Interviewer: The target is a phosphotyrosine protein phosphatase I domain-containing protein from Bacteroidaceae: MITEQYVSFGTAKLLKKAGFDEVCATFYSSKEGAPVLLHSRNSELEKKHYSRPTQALAARWLREVHGLNISACFNSNTYKSAVKGWFYMREDTNRNDPDSVYCDIQDYESYEAAFEAGLQKALKLIIKNKEQ

The starting antibody Fv, numbered sequentially along each chain, is: VH: QVQLTESGPGLVAPSQSLSITCTVSGFSLTDYDVHWVRQPPGKGLEWLVVIEYSGNKYYNSALKSRLSISKDNSKSQVFLKMNSLQTDDTAMYYCARGKTMGYWGQGTTLTVSS VL: DIELTQSPATLSVTPGDSVSLSCRASQSLKFNLHWYQQKSHESPRLLIKYATFRNSGIPSRFSGSGSGTDFTLSINSVETEDFGMYFCQQSFSYPWTFGGGTKLEIK

Computed backbone of the complex, before any changes:
């Protein structure tokens, strides 16, 4: 069955730390538990509760608020044909210098795994800049 | 203004060792990688070595035994050392910044001759 | 080490011609391939990063395409200032490597 893809618990924690405060239908109350159904935003939640957006909503927030665009790509070459070859690219749309684009060299098992890795990296960059 | 400037001795005798310095401005060596690339007269580009912002180092396999790289973050300087110079080490030596090598110095010429 | 093979070695053209330069890699690079221009007595200039992204200040007549093992630099309507050497360079795996270059010269 195909369903909407939500961010992982770890990504939800990074989103809250990076300042994500959009309304979501569910949140994580713990790493292991089922998501809690409650329309809410991070600023309304307990310190260790984390809004649970879809990957699409998290990506849109990164793009519109921070100018960070994440793309997941399929590696179509035949190298190591037994290994699934998805990877991500990141673009900083607020810059036009040599370092405004990045292509990950690591392979991921799926589109969604590559995309999640890209989201996490973008969020870590935002957090690092805030702590400076 | 991002700038990189190479400096070195110009002319050296075979078998000697030398150090070439890349002095940078407009960015911190704790944020960006710096590469060394050389170009023999009339020939193509050869990547030599990188020192990453973290301090990790990676070398051209053929030259690893003769090269070392270090940096001084507080002085904004990166140092390339080469041992056992030979005449075929004659080249223009460049430093360049970043994962895409988008900023280059003007280069410094090294001539190895007796 | 990853080998990059550039072809042709020399292109002789008249200003206004459109040209394509090829770079082939010995293994997949994904998009980790960059194009540089080098004019006589100058440092290399980054033209295209990550196969397809034009660097800041690069005229729109330059474009890059390809991924994996086959890459192309295209110049639409060559101008007199475009003559010089063109190099591809991979950043997929250390040690980084350059192609042998293509010389673009006036016919």
């Amino acid at each position: 069955m195909i369903t909407e893809q939500y961010v992982s618990f770890g990504t939800a924690k990074l989103l809250k730390k990076a300042g994500f405060d959009e309304v979501c239908a569910t949140f994580y109350s713990s790493k292991e538990g089922a998501p809690v159904l409650l329309h809410s935003r991070n600023s309304e939640l307990e310190k260790k509760h984390y809004s649970r957006p879809t990957q699409a909503l998290a990506a849109r927030w990164l793009r519109e608020v921070h100018g960070l665009n994440i793309s997941a790509c399929f590696n179509s070459n035949t190298y190591k044909s037994a290994v699934k070859g998805w990877f991500y690219m990141r673009e900083d749309t607020n810059r036009n210098d040599p370092d405004s684009v990045y292509c990950d060299i690591q392979d991921y098992e799926s589109y969604e795994a590559a995309f999640e890795a890209g989201l996490q990296k973008a969020l870590k960059l935002i957090i690092k800049n805030k702590e400076q | 203004q991002v700038q990189l400037t190479e400096s070195g001795p110009g002319l050296v005798a075979p078998s000697q060792s030398l150090s070439i310095t890349c002095t940078v401005s407009g960015f911190s060596l704790t944020d960006y990688d710096v590469h060394w690339v050389r170009q023999p007269p009339g020939k193509g580009l050869e990547w030599l070595v990188v020192i990453e912002y973290s301090g990790n180092k990676y070398y051209n396999s053929a030259l690893k035994s003769r090269l070392s790289i270090s940096k001084d973050n507080s002085k904004s300087q990166v140092f390339l050392k080469m041992n056992s110079l030979q005449t075929d080490d004659t080249a223009m030596y460049y430093c360049a910044r970043g994962k895409t090598m988008g900023y280059w110095g003007q280069g410094t010429t090294l001539t190895v001759s007796s | 080490d990853i080998e990059l093979t550039q072809s042709p070695a020399t292109l002789s053209v008249t200003p206004g011609d459109s040209v394509s330069l090829s770079c082939r890699a010995s293994q997949s690079l994904k998009f980790n391939l960059h194009w540089y221009q080098q004019k006589s007595h100058e440092s290399p200039r980054l033209l295209i990063k990550y196969a397809t992204f034009r660097n800041s200040g690069i005229p729109s007549r330059f474009s890059g395409s390809g991924s994996g093992t086959d890459f192309t630099l295209s110049i639409n309507s060559v101008e007199t200032e475009d003559f010089g050497m063109y190099f591809c360079q991979q950043s997929f795996s250390y040690p980084w490597t350059f192609g042998g270059g293509t010389k673009l010269e006036i016919k």

All structures and changes in binding here are computed, not measured.

What does light Phe31→Trp, in CDR-L1, do?

Designer: It is predicted to diminish binding. The phenylalanine rests against target Phe87, Met89 and Cys103. Tryptophan keeps the first two but loses Cys103, and neighbouring light Lys30 loses its hydrogen bond to the backbone of target Gln106. The larger ring probably fits this hydrophobic patch less well. The starting design stays.

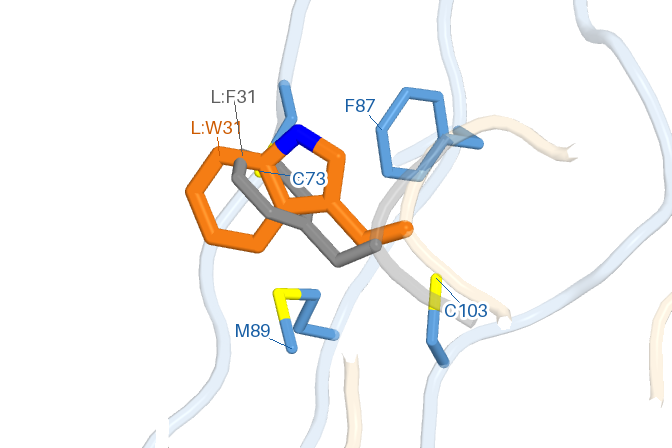
Light Phe31→Trp, with the old side chain in gray, the new one in orange, and target Cys73, Phe87, Met89 and Cys103 in blue. Throughout, dashed lines are the polar contacts of just the one model drawn; the text counts only contacts that most of the models share.

Interviewer: What about light Lys30→Leu in CDR-L1, together with light Asn55→Asp in CDR-L2?

Designer: The modelled interface deteriorates sharply, and both edits are dropped. The variant cannot be placed reliably, so its contacts are unknown. Leucine cannot reproduce the lysine's salt bridge to target Asp107 or its hydrogen bonds to the target backbone, and the new aspartate would bring negative charge near target Asp97. Either edit could be responsible.

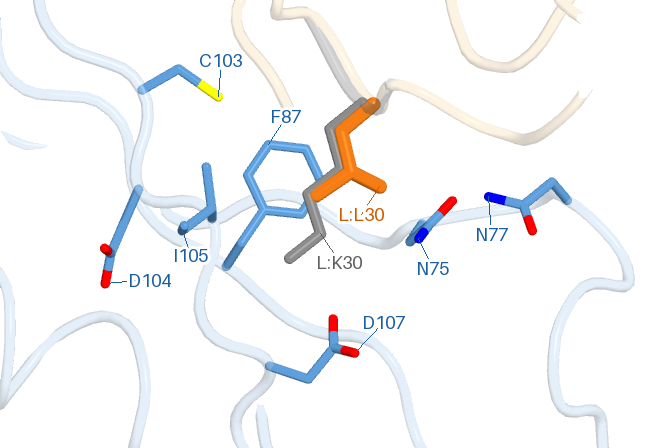
Light Lys30→Leu, overlaid on the earlier design's pose, with target residues including Asn75, Phe87, Ile105 and Asp107.

Interviewer: How does heavy Tyr53→Asp, in CDR-H2, fare?

Designer: It is predicted to boost binding, and this variant becomes the best design so far. The tyrosine has no lasting contact with the target, while the aspartate just reaches target Lys128. Attraction between opposite charges is a plausible reason, though the contact is faint.

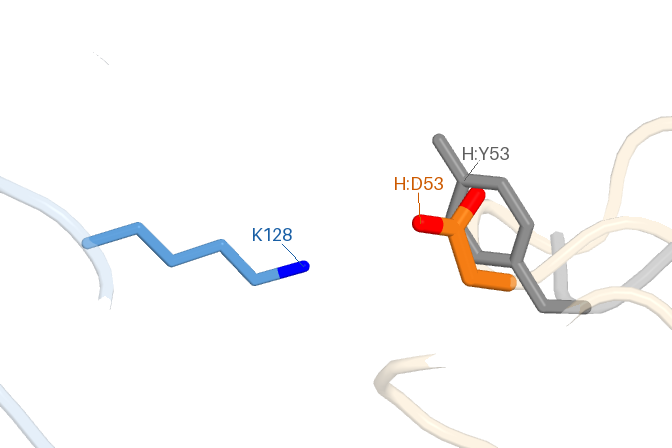
Heavy Tyr53→Asp, shown with target Lys128.

Interviewer: And light Asn55→Thr, on that new background?

Designer: The modelled interface deteriorates greatly, so asparagine stays. It lies against target Pro98 in this design, and threonine loses that contact. New hydrogen bonds form elsewhere, but heavy Arg97 loses its salt bridge to target Asp99, and light Lys30 its bond to target Gln106. The asparagine may help seat the target loop carrying Pro98 and Asp99.

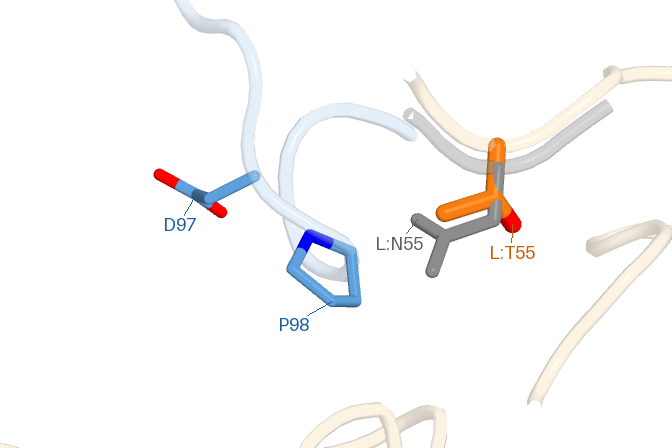
Light Asn55→Thr, shown with target Asp97 and Pro98.

Interviewer: What happens with light Lys30→Arg plus light Phe53→His, in CDR-L1 and CDR-L2?

Designer: The modelled interface improves, and both edits are carried forward. Arginine keeps the lysine's contacts, including the salt bridge to target Asp107 and hydrogen bonds to the backbone of Ile105 and Gln106, and adds one to the backbone of Asp104. Histidine gives up target Met89 but still touches Val101, and it hydrogen-bonds to Glu91, which phenylalanine cannot do. Light Asn32 also gains a bond to the backbone of target Cys103. Better polar pairing may explain the gain, but neither edit can be credited alone.

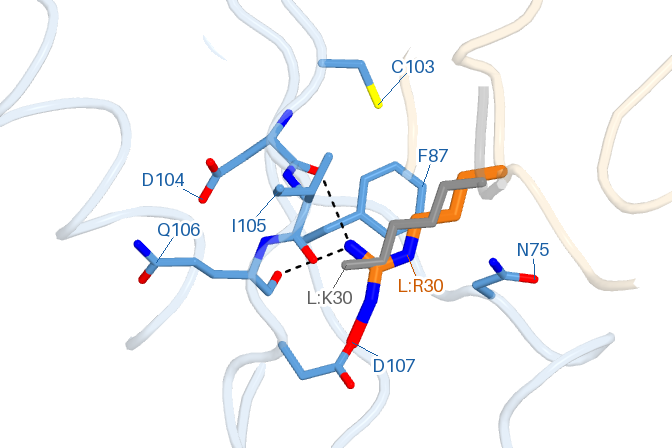
Light Lys30→Arg, with target residues including Phe87, Asp104, Ile105, Gln106 and Asp107.

Interviewer: What comes of heavy Lys99→Arg, in CDR-H3?

Designer: Predicted binding is about the same, so lysine remains. The lysine only grazes target Asp99, whereas arginine settles against target Tyr102. Light Arg30 gains packing with target Ile105, but light Asn32 loses its bond to target Cys103, so the changes may cancel.

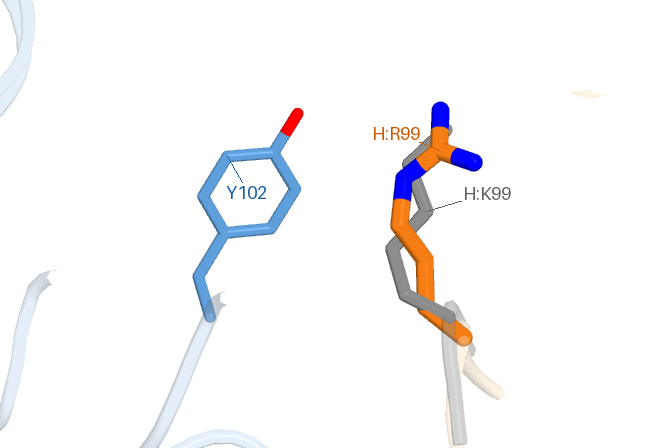
Heavy Lys99→Arg, shown with target Tyr102.

Interviewer: In the same loop, what about heavy Arg97→Gly with heavy Tyr103→Ser?

Designer: The pair is predicted to diminish binding greatly and is discarded. The arginine forms a salt bridge with target Asp99, and the tyrosine ring lies against target Pro98. Neither small replacement holds a contact, and heavy Tyr32 also loses touch with target Asp99. New backbone hydrogen bonds from heavy Lys99 and Thr100 to that aspartate apparently cannot compensate.

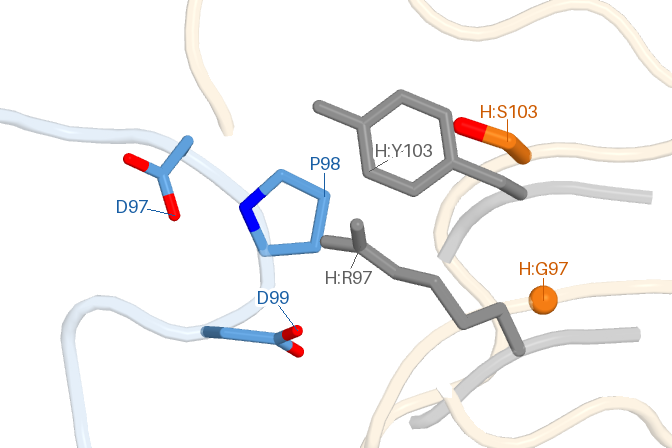
Heavy Arg97→Gly and Tyr103→Ser, shown with target Asp97, Pro98 and Asp99.

Interviewer: How does light Phe31→Tyr compare with the best design so far?

Designer: The modelled interface holds roughly steady, and phenylalanine is retained. Tyrosine meets the same target residues, Phe87, Met89 and Cys103. The shared six-membered ring seems to do the work, with the hydroxyl adding little.

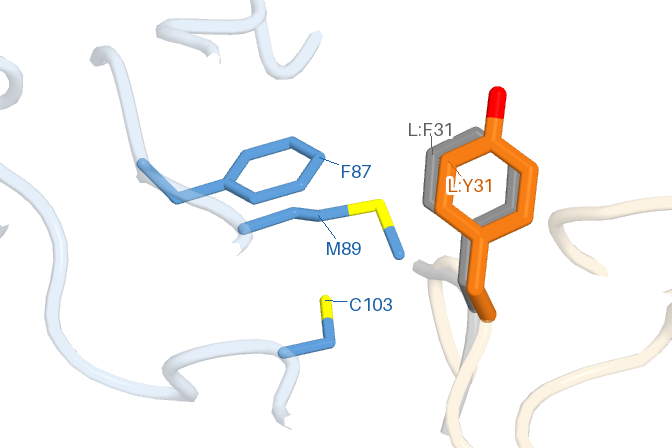
Light Phe31→Tyr, shown with target Phe87, Met89 and Cys103.

Interviewer: And heavy Arg97→Ser by itself?

Designer: It is predicted to diminish binding severely, so arginine stays. Serine makes no stable contact. Target Asp99 again loses both its salt bridge and its packing with heavy Tyr32, while picking up heavy Lys99 and Thr100. Because heavy Tyr103 is intact here, replacing the arginine is enough for a large predicted loss, probably through the missing charge pair.

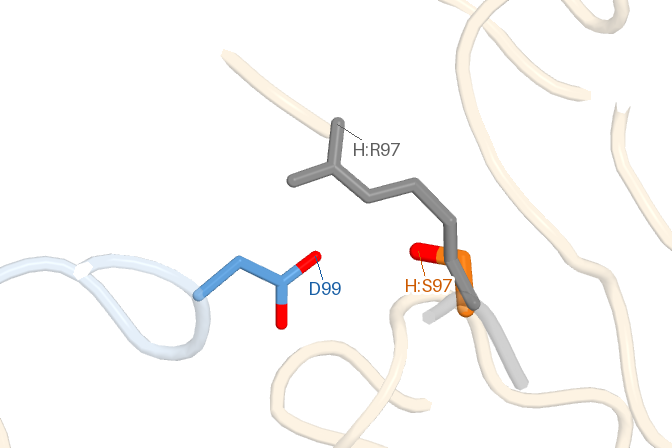
Heavy Arg97→Ser, shown with target Asp99.

Interviewer: What does heavy Thr100→Ala, also in CDR-H3, do?

Designer: The modelled interface improves, making this the best design so far. Threonine hydrogen-bonds to the backbone of target Pro98, while alanine merely brushes Pro98 and Asp99. Elsewhere, light Arg30 gains packing with target Ile105. These contacts don't readily explain the gain, but that hydrogen bond appears dispensable.

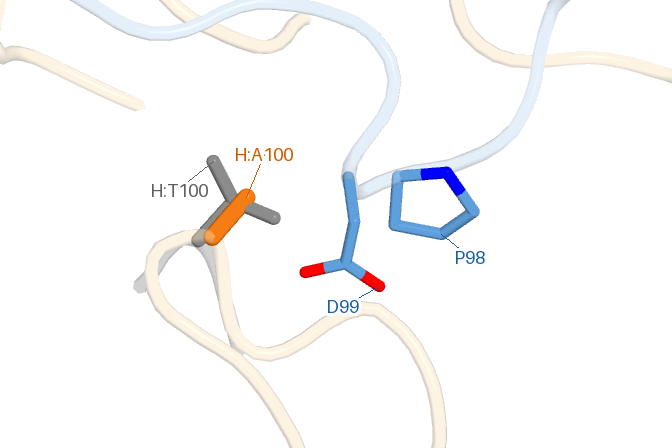
Heavy Thr100→Ala, shown with target Pro98 and Asp99.

Interviewer: How about light Tyr50→Leu, in CDR-L2?

Designer: This edit is predicted to diminish binding steeply and is not kept. Leucine touches the same target strand as tyrosine, at Val101, Tyr102 and Cys103. However, despite some new contacts elsewhere, heavy Lys99 loses the packing it now has with target Tyr102, and light His53 loses its hydrogen bond to target Glu91. The flat ring may position the strand for these other partners.

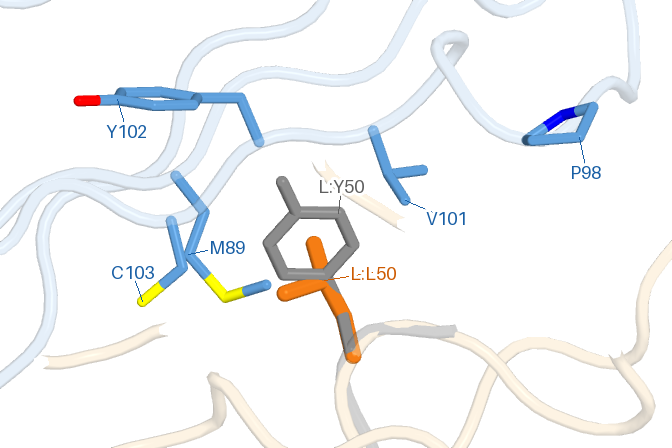
Light Tyr50→Leu, with target residues including Val101, Tyr102 and Cys103.

Interviewer: What follows from heavy Gly102→Ile in CDR-H3, combined with light Phe31→Val?

Designer: The modelled interface deteriorates badly, and neither edit is adopted. No dependable bound arrangement emerges, so only the old contacts offer clues. The glycine sits at the edge of target Pro98, where isoleucine might crowd the loop, and valine removes the ring that covers target Phe87, Met89 and Cys103. The two effects cannot be separated.

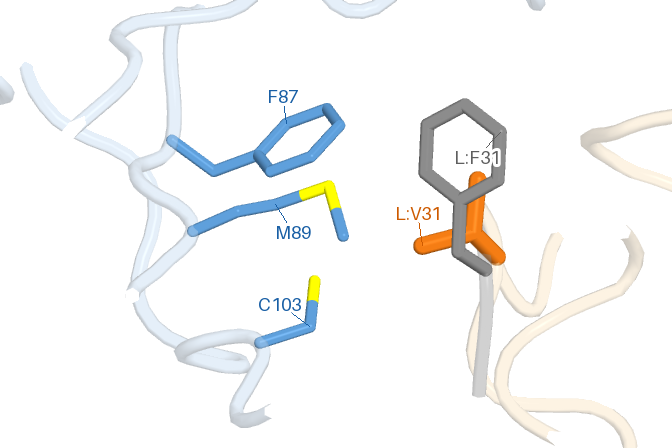
Light Phe31→Val, shown with target Phe87, Met89 and Cys103.

Interviewer: And light Ser56→Met, in CDR-L2?

Designer: Predicted binding is essentially unchanged, so serine stays. Both residues touch target Asn96, and methionine adds a backbone-to-backbone hydrogen bond there, along with packing against target Asp97. Extra contacts need not bring a gain, perhaps because this polar stretch offers a hydrophobic side chain little.

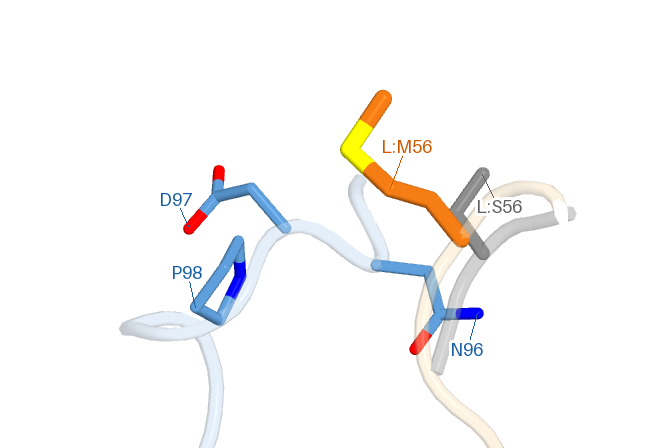
Light Ser56→Met, shown with target Asn96, Asp97 and Pro98.

Interviewer: What about heavy Asp53→Phe together with light Tyr50→Arg?

Designer: Together they are predicted to diminish binding greatly, and both are dropped. The variant's placement is too uncertain to read contacts from. In the best design so far, the aspartate now forms a salt bridge with target Lys128, which phenylalanine cannot make. Arginine swaps the ring on target Val101, Tyr102 and Cys103 for a flexible, charged chain. Either loss could matter.

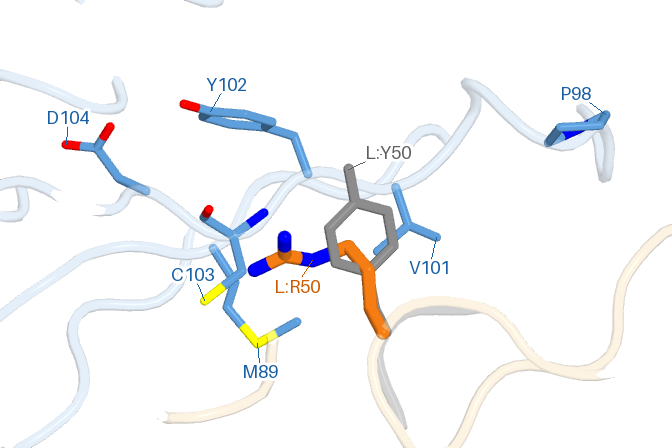
Light Tyr50→Arg, overlaid on the earlier design's pose, with target residues including Val101, Tyr102 and Cys103.

Interviewer: How does light Tyr50→Asn fare?

Designer: The modelled interface deteriorates, and tyrosine remains. Asparagine keeps target Val101 but loses Tyr102 and Cys103, and heavy Lys99 again comes away from target Tyr102. Like the leucine variant, this suggests that the site favors a broad aromatic face.

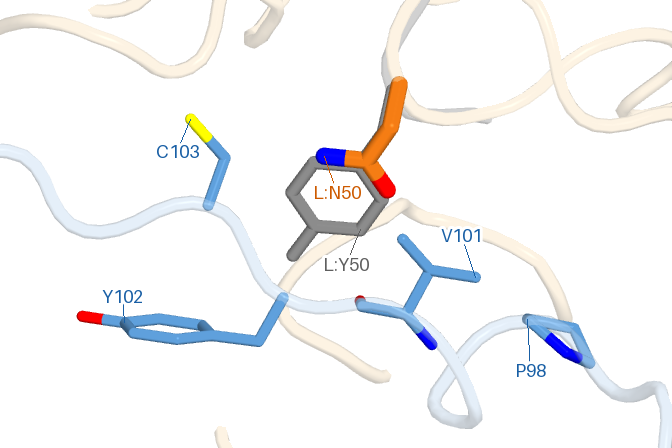
Light Tyr50→Asn, shown with target Pro98, Val101, Tyr102 and Cys103.

Interviewer: Which design is best overall?

Designer: The one carrying heavy Tyr53→Asp, heavy Thr100→Ala, light Lys30→Arg and light Phe53→His. It is predicted to bind far better than the start, and its interface is modelled with confidence.

Its sequence is: VH: QVQLTESGPGLVAPSQSLSITCTVSGFSLTDYDVHWVRQPPGKGLEWLVVIEDSGNKYYNSALKSRLSISKDNSKSQVFLKMNSLQTDDTAMYYCARGKAMGYWGQGTTLTVSS VL: DIELTQSPATLSVTPGDSVSLSCRASQSLRFNLHWYQQKSHESPRLLIKYATHRNSGIPSRFSGSGSGTDFTLSINSVETEDFGMYFCQQSFSYPWTFGGGTKLEIK

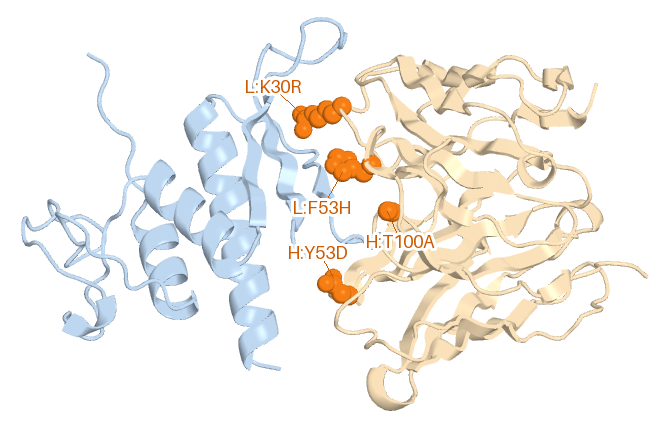
The whole final complex, with the target in pale blue, the binder in pale orange and the side chains that differ from the start as orange spheres.

Interviewer: So what does this target want from a binder?

Designer: The predictions favor matched charges around aromatic packing. Heavy Arg97 pairs with target Asp99, heavy Asp53 with target Lys128, and light Arg30 with target Asp107 and the nearby backbone. Light His53 offers target Glu91 a hydrogen bond, though its benefit is only seen together with light Arg30.

For packing, they favor tyrosine at light position 50, across target Val101 to Cys103, and phenylalanine or tyrosine at light position 31, against target Phe87, Met89 and Cys103. Around target Pro98, they favor keeping light Asn55 and using alanine at heavy position 100. Heavy Tyr103 also packs there, although no variant isolates its contribution.

Heavy position 99 tolerates arginine and light position 56 tolerates methionine, without predicted gain. The changes to avoid, by these predictions, are removing the salt bridges, giving up the ring at light position 50, enlarging light Phe31 to tryptophan and replacing light Asn55 with threonine.